Substitutions in a nanobody designed against an iron-sulfur cluster assembly accessory protein

The target is an iron-sulfur cluster assembly accessory protein from Methanosarcinaceae, possibly a single domain of it: MVEITDNAAVELKALLEEQGKEGLALRVFVAGMSCCGVQYGMSLEDDISEEHDLVVEDKGLKIVMNKDDADGLSEAKIDYVDGPSGKGFIIDNQNGGGCNTSSCGGGCC

The starting nanobody, numbered sequentially rather than by an antibody scheme: EVQLVESGGGLVQAGGSLRLSCAASGSNFHRNLQRWYRQAPGKQRELVASILGSGSTYYVDSVKGRFTISRDNAENTLYLQMNSLKPEDTAVYYCWDLQLTGNMREYWGQGTQVTVSS

Folding the sequences together gives this model.
């Protein structure tokens, strides 16, 4: 089951409060493929398909994904980090990862 | 990797208009959550407007009806149309982009000064 860290939950809740719109969920989706594996993306969405989407609630937040992607994301954790390139969200997904990011940046794609 | 470059700021008289632009590079622009923030001297940075990947918009109450956020996905550019400007709108305006692919990171522009004289 996909999870969100306390740190990421605080930041996402702040974004939602600033947005002022009810019913928003965080969608996790497959953004593409690279030689390092599946690349994921996130968006804030207000339209959820009961037929195609799985909704997971964690820490009072709705996390939405396509049912076809749910197994690959079952161990994923959404986190918020303050890295050298700036602050942001990450998806730490042991099921989807296969390539060292350093090696990937150096020659994979 | 993503660079945000603001433009369109300047000095304008109260009641006037400005259009801010934020050109993005290296972003999957059309699905990003994007925002304009502003920071007046000695104040905390505050949200002005945001736009979702769906195109849905939000504005802080103080700018509703005067400011319009929009984007042009073909040009990878975020806009803020500011009308009926007031001296209290004087601030450095920053664009903000949450990149939504790979490692999803916040990106900030360098800021553009808007000064509204009475």
């Amino acid at each position: 089951m996909v999870e969100i860290t306390d740190n990421a939950a605080v930041e996402l809740k702040a974004l939602l409060e600033e947005q002022g719109k009810e019913g928003l969920a965080l969608r996790v989706f497959v953004a593409g493929m690279s030689c390092c594996g599946v690349q994921y993306g996130m968006s804030l969405e207000d339209d959820i398909s009961e037929e195609h989407d799985l909704v997971v609630e964690d820490k009072g937040l709705k996390i939405v994904m396509n049912k076809d992607d749910a197994d690959g994301l079952s161990e994923a954790k959404i986190d918020y980090v303050d890295g050298p390139s700036g602050k942001g969200f990450i998806i730490d997904n042991q099921n989807g990862g296969g390539c060292n990011t350093s090696s990937c940046g150096g020659g994979c794609c | 990797e993503v660079q945000l470059v603001e433009s369109g700021g300047g000095l304008v008289q109260a009641g006037g208009s400005l259009r801010l632009s934020c050109a993005a590079s290296g972003s999957n622009f059309h699905r990003n959550l994007q925002r304009w923030y502003r920071q007046a001297p000695g104040k905390q940075r505050e949200l002005v407007a945001s736009i979702l990947g769906s195109g849905s918009t939000y504005y802080v109450d103080s700018v509703k009806g005067r400011f319009t956020i929009s984007r042009d996905n073909a040009e990878n550019t975020l806009y803020l149309q500011m009308n009926s400007l007031k001296p209290e709108d004087t601030a450095v305006y920053y664009c903000w982009d949450l990149q939504l692919t790979g490692n999803m990171r916040e990106y900030w522009g360098q800021g553009t000064q808007v000064t509204v004289s009475s």

Every structure and outcome here comes from computational prediction, and no affinity has been measured.

Step 1. R35F, S56P and Y58R together are predicted to impair binding relative to the starting design, our first baseline. The binder's Arg35, in CDR1, forms a salt bridge with target Glu18 and hydrogen bonds to Gln19 and the Leu15 backbone. In CDR2, Tyr58 rests against target Gln19 and Gly20, while Ser56 only grazes Lys21 and Asp46. The variant has no reliable pose. Phenylalanine cannot supply arginine's polar bonds, which may matter, but any of the substitutions could be responsible. None is kept.

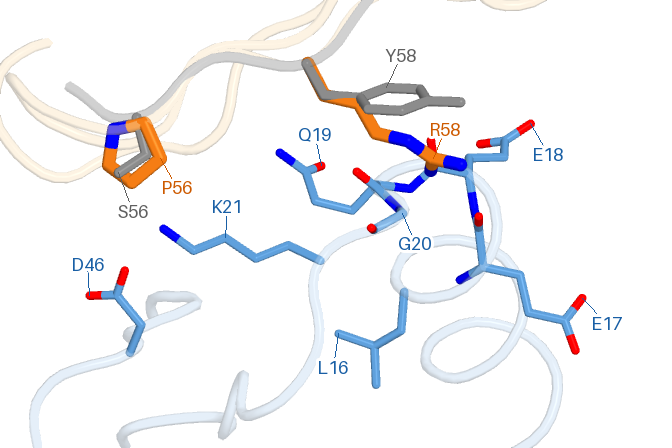
Y58R and S56P overlaid on the baseline pose near target Glu18, Gln19, Gly20, Lys21 and Asp46, with old side chains gray, new ones orange and target residues blue. Dashes in these pictures mark polar contacts in a single prediction; the text counts only contacts that most of the models share.

Step 2. With R31G and L52A, predicted binding is reduced. The binder's Arg31, in CDR1, lies against target Phe29 and pairs with Glu45, and its Leu52, in CDR2, meets target Leu44. Both substitutions strip away side chain bulk, and the model no longer places the binder with confidence. Lost packing is a plausible cause, though it cannot be assigned to either position. The baseline stays.

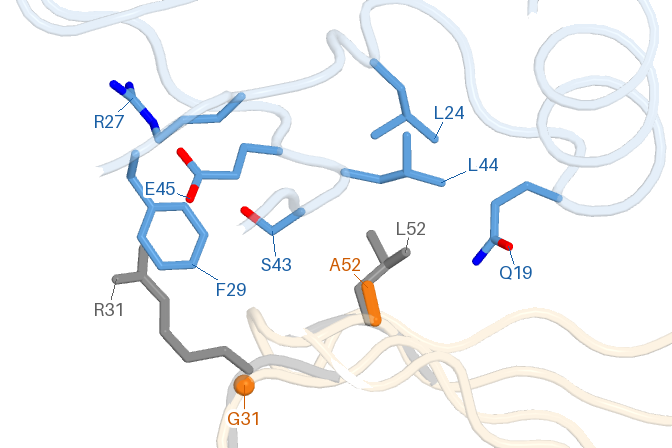
R31G and L52A overlaid on the baseline pose, with target Phe29, Leu44 and Glu45.

Step 3. R35H leaves predicted binding essentially unchanged. Histidine keeps the hydrogen bond to target Gln19 but gives up those to Glu18 and Leu15. The pose shifts: binder Tyr37, Ser50 and Leu100 lose hydrogen bonds, while Leu52 gains contact with target Leu24 and Asp46, and Thr101 with target Gly41. The salt bridge therefore seems dispensable when a polar residue remains and the interface can resettle. Arg35 stays in the baseline.

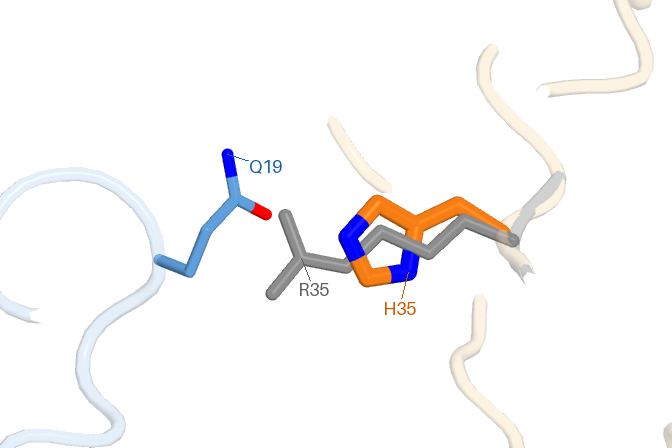
R35H beside target Gln19, with the old binder overlaid on the new pose.

Step 4. Y58H is expected neither to help nor to hurt. Where the binder's tyrosine lay against target Gln19 and Gly20, histidine lies against Glu18 and Gln19 and hydrogen bonds to the Glu18 backbone. Binder Arg105 also gains a hydrogen bond to target Ser85. A smaller polar ring appears to serve about equally well here, and the substitution is not adopted.

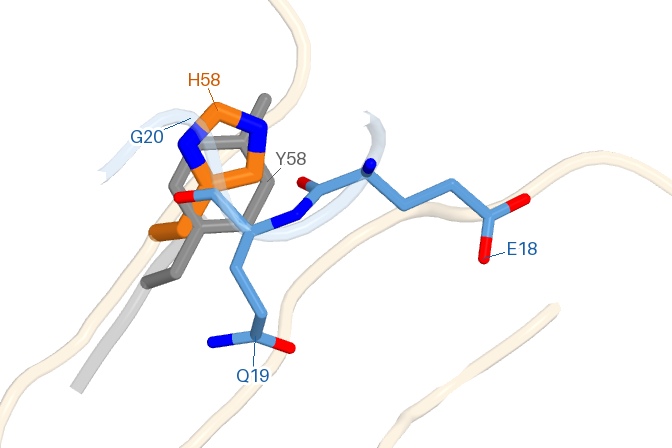
Y58H with target Glu18, Gln19 and Gly20.

Step 5. Y58K with L98I is expected to hurt binding. Lysine replaces the binder's ring beside target Gln19 and Gly20 with a flexible, charged chain. In CDR3, Leu98 makes only slight contact with target Phe89, though isoleucine's branching near the backbone could alter the loop. No dependable pose emerges to distinguish these possibilities, and both substitutions are dropped.

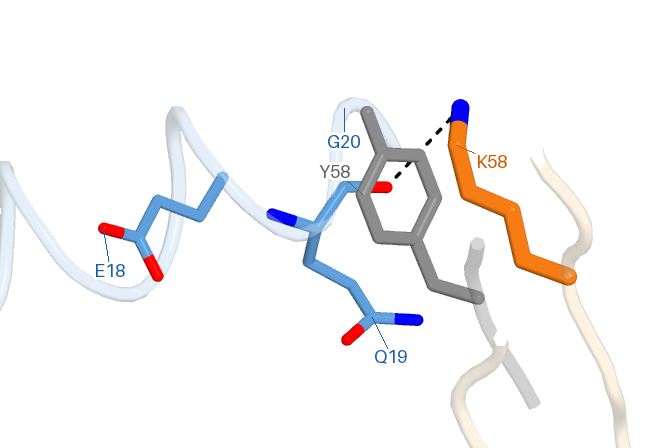
Y58K near target Glu18, Gln19 and Gly20.

Step 6. Q34N and T101F make no appreciable difference to predicted binding. Binder position 34, in CDR1, has no consistent target contact with either amide. In CDR3, Phe101 sits against target Ala31 just as threonine did. There is apparently room for a ring, but it finds no new partner. The baseline is retained.

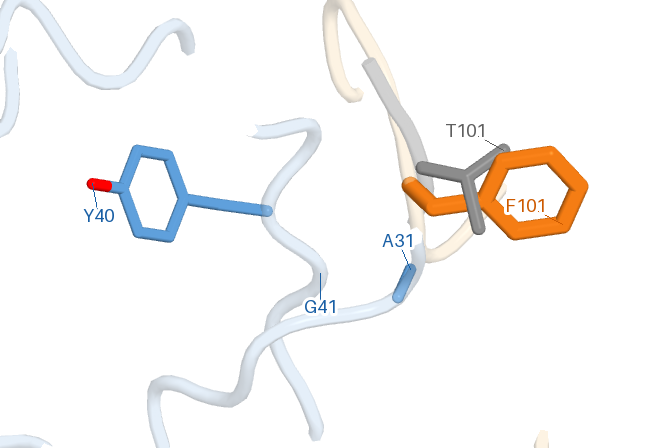
T101F with target Ala31, Tyr40 and Gly41.

Step 7. S50H and T101I are predicted to impair binding. The binder's Ser50, in CDR2, hydrogen bonds to target Gln19, and its Thr101 touches target Ala31. The variant's placement is uncertain. Histidine might crowd a site that fits a small hydroxyl, although isoleucine could also contribute, even with phenylalanine tolerated at 101. Neither is carried forward.

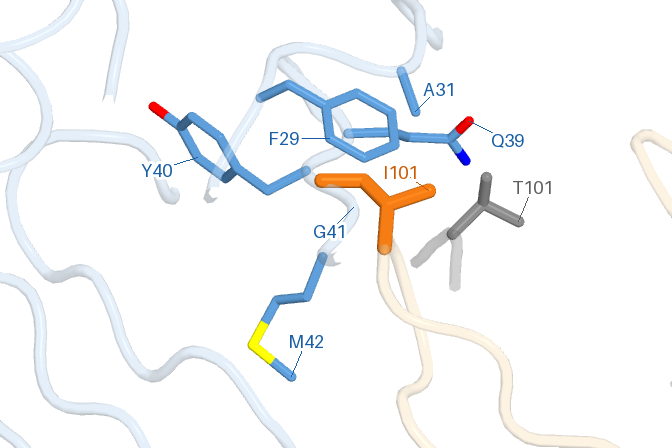
T101I overlaid on the baseline pose near target Phe29, Ala31 and Gln39 through Met42.

Step 8. For L33Y, Y58G and R105N, predicted binding is reduced. In the baseline, CDR1's Leu33 brushes target Gln19 and Leu44, Tyr58 covers target Gln19 and Gly20, and CDR3's Arg105 leans on target Ser85. The variant adds bulk at the first site and removes it at the others. It yields no trustworthy pose, so the contacts cannot explain the result, and the set is discarded.

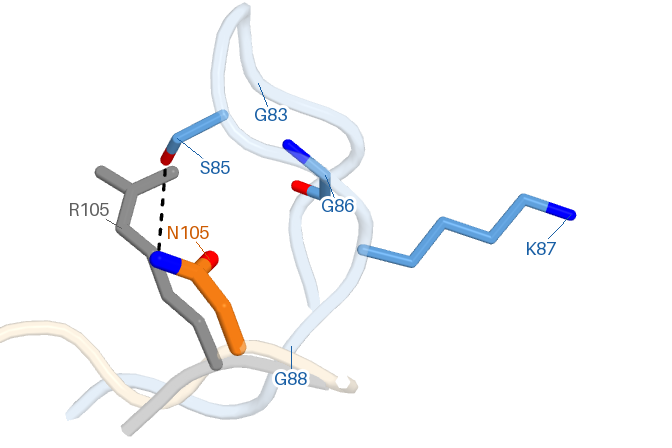
R105N near target Gly83 and Ser85 through Gly88.

Step 9. G53P, T101Y and R105F are predicted to improve binding. The binder's Phe105 spreads across target Gly86, Lys87 and Ile90, where arginine met Ser85. Pro53, in CDR2, just reaches target Leu44, whereas glycine had no regular contact, and Tyr101 loses threonine's contact with target Ala31 without a stable replacement. Binder Gly102 takes over from Leu100 in backbone bonding to target Met42, Asn103 bonds to the target Ile91 backbone, and Leu52 reaches target Leu24. Binder Arg31 loses both Phe29 and Glu45, so those contacts look nonessential. The ring at 105 is an attractive explanation, but its effect is not isolated. All three enter the baseline.

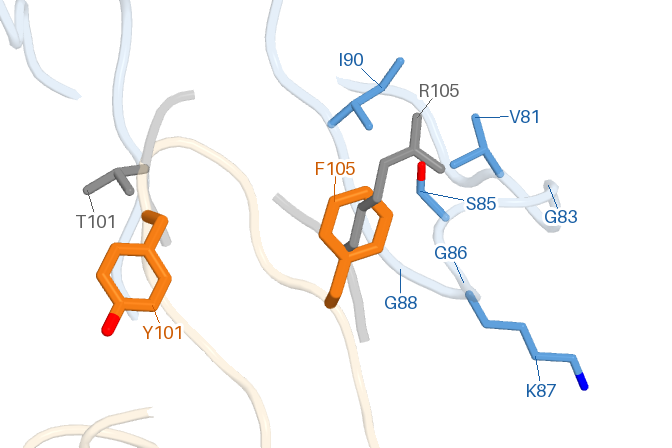
R105F and T101Y, with target Val81, Ser85 through Gly88, and Ile90.

Step 10. L52N, P53F and Y58H are expected to hurt binding. The binder's Leu52 sat against target Leu24 and Asp46, whereas asparagine only skims Gln19. Phe53 makes fuller contact than proline, meeting target Leu44 and Glu45, and His58 keeps Gln19 but not Gly20. Binder Arg35 gains packing against target Glu18 as Leu47 loses it. Since Y58H was neutral earlier, suspicion falls on losing leucine's hydrophobic contact or proline's rigidity. The step 9 baseline stands.

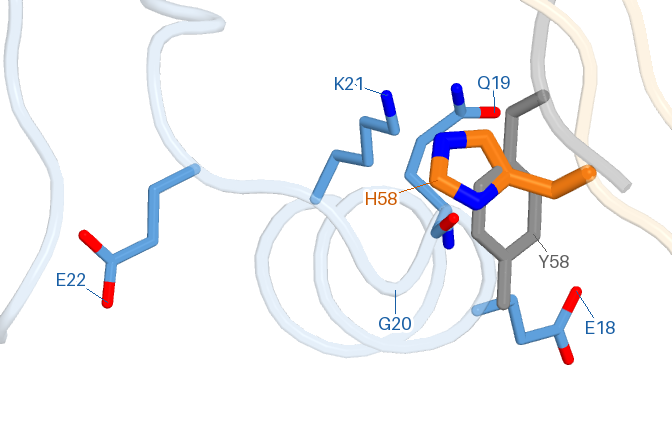
Y58H with target Glu18 through Glu22.

Step 11. With L100Q and E106F, both in CDR3, predicted binding is improved. The binder's Gln100 keeps leucine's contact with target Ser43 and adds a hydrogen bond to the Leu44 backbone. Phe106 gives up glutamate's hydrogen bond to target Tyr80 but lies against Tyr80, Lys87, Gly88 and Phe89, preserving the backbone bond to Lys87. Binder Leu33 and Leu98 now meet target Leu44, and Phe105 trades target Ile90 for Val81. An aromatic neighborhood plausibly suits phenylalanine, and an available backbone group suits glutamine, though their shares are unknown. Both join the baseline.

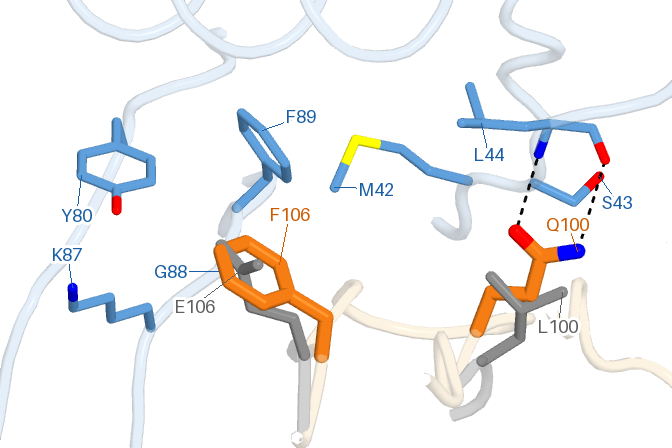
E106F and L100Q with target Met42 through Leu44, Tyr80, and Lys87 through Phe89.

Step 12. Y58R, L98F and G102R are predicted to impair binding severely. The binder's Arg58 stays against target Gln19 and bonds to its backbone, and Phe98 extends beyond Leu44 to target Leu15, Ser43 and Phe89. However, Arg102 in CDR3 hardly reaches target Gln39, and glycine's backbone bond to Met42 is gone. The pose moves, costing binder Gln100 its contacts with target Ser43 and Leu44, and Ser56 its hydrogen bond to target Asp46. Extra bulk may be prying the interface out of position. The baseline is unchanged.

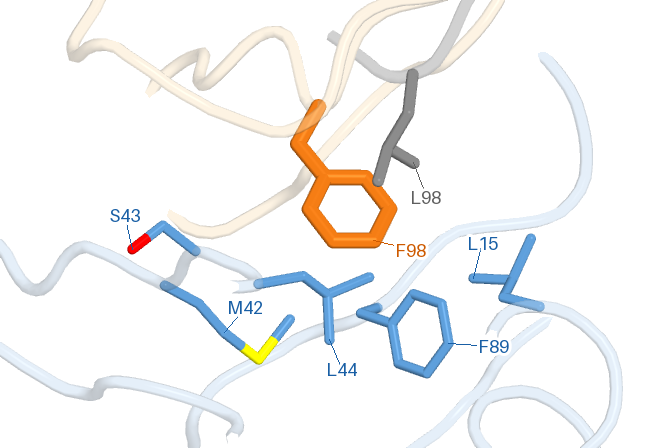
L98F with target Leu15, Met42, Ser43, Leu44 and Phe89.

Step 13. G102P is expected to help binding. Proline has no backbone NH to donate, and the binder's Pro102 loses glycine's bond to target Met42 while only grazing Tyr40. The loop rearranges its contacts: binder Gln100 takes over from Tyr101 in touching target Phe29 and backbone bonding to Met42, and releases its bond to Leu44. Binder Pro53 also gains contact with target Glu45. The benefit probably comes from CDR3 shape or rigidity, which suggests that losing glycine's bond was not by itself the trouble in step 12. Pro102 becomes part of the baseline.

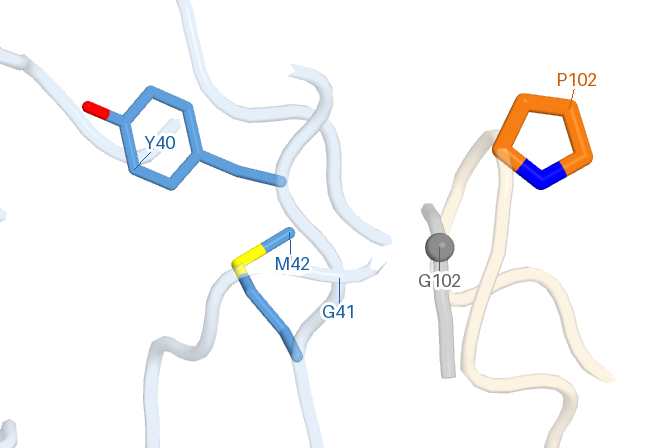
G102P with target Tyr40, Gly41 and Met42.

Step 14. With N28D, predicted binding is about the same. This CDR1 position has no persistent target contact as either asparagine or aspartate, so the added charge presumably has little to act on. The binder keeps Asn28.

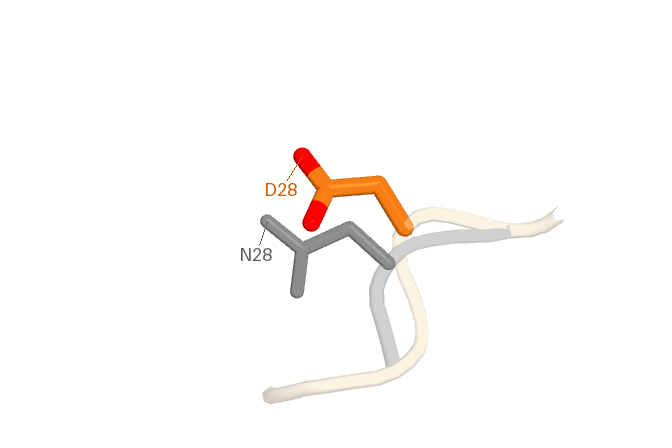
N28D, with no target residue near enough to draw.

Step 15. R35I and P53Q are expected to hurt binding greatly. Isoleucine cannot reproduce the binder's Arg35 bonds to target Leu15, Glu18 and Gln19, and glutamine removes the rigid proline resting against target Glu45. The model finds no convincing pose. Given that histidine was tolerated at 35, losing all polar bonding there is a reasonable suspect, but P53Q may contribute. Neither is kept.

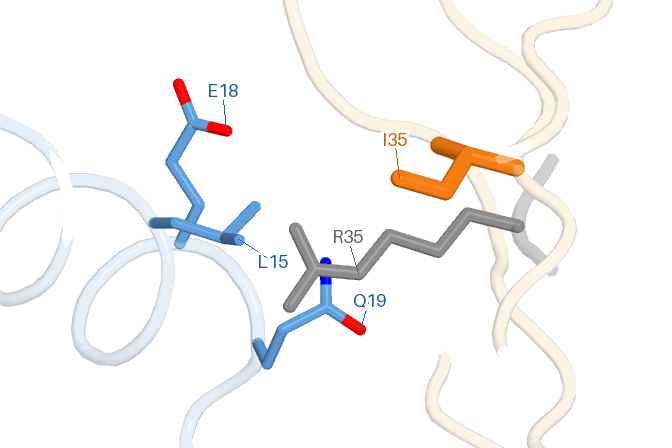
R35I near target Leu15, Glu18 and Gln19.

Step 16. With L33F, R35F and Y101I, predicted binding is sharply reduced. In the baseline, binder Leu33 fits against target Leu44 and Arg35 holds its polar network. Tyr101 by now contacts target Ala31, Gln39 and Tyr40 and hydrogen bonds to Gln39. The new side chains are all nonpolar, and the pose cannot be established. Lost hydrogen bonds or crowding at 33 could explain this, and the baseline stays.

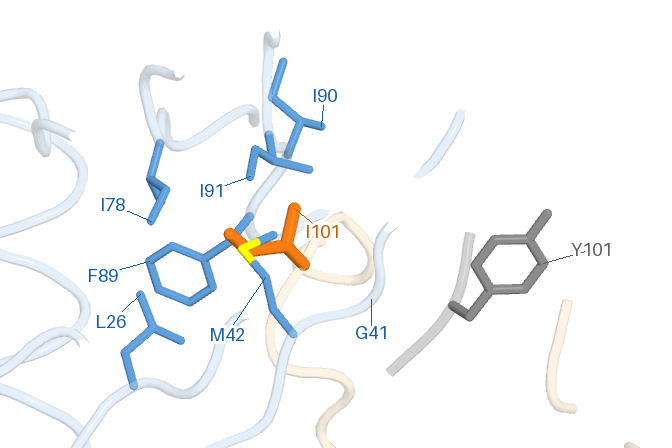
Y101I overlaid on the baseline pose, with target Gly41, Met42 and Phe89 through Ile91.

The best design overall is the one from step 13, carrying G53P, L100Q, T101Y, G102P, R105F and E106F. Its modelled interface is confident, and its predicted binding is much improved over the start.

Final sequence: EVQLVESGGGLVQAGGSLRLSCAASGSNFHRNLQRWYRQAPGKQRELVASILPSGSTYYVDSVKGRFTISRDNAENTLYLQMNSLKPEDTAVYYCWDLQQYPNMFFYWGQGTQVTVSS

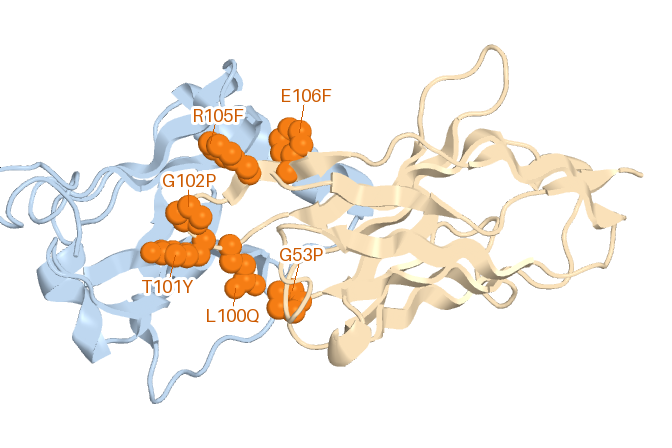
The whole final complex, with the target pale blue, the binder pale orange and side chains that differ from the start as orange spheres.

For this target, the predictions favor polar partners for helix residues Glu18 and Gln19. The binder supplies Arg35, Tyr37, a small Ser50 and a ring at 58, with Leu47 alongside and Trp96 against target Leu15. Histidine is tolerated at 35 or 58. Nearby, binder leucines 33 and 98 cover target Leu44, Leu52 meets target Leu24, Pro53 meets target Glu45, and serines 54 and 56 hydrogen bond to target Asp46.

Along the target's strands, the predictions favor a CDR3 that combines backbone pairing with broad packing. Binder Gln100, Met104 and Phe106 bond to the backbones of target Met42, Phe89 and Lys87, respectively. Met104 also fills the hydrophobic patch around target Leu26, Met42 and Phe89, and Tyr101 reaches target Gln39. The rings at 105 and 106 cover target Tyr80, Val81, Ser85 through Gly88, and Ile90. Pro102 is the only gain traced to a single substitution.

The predictions argue against nonpolar residues at binder position 35, shrinking Leu52, replacing the ring at 58 with glycine or a long cationic chain, and adding bulk at 33, 50, 98 or, as arginine, 102. Each of these appears only in combination with other substitutions, so treat them as cautions rather than isolated effects.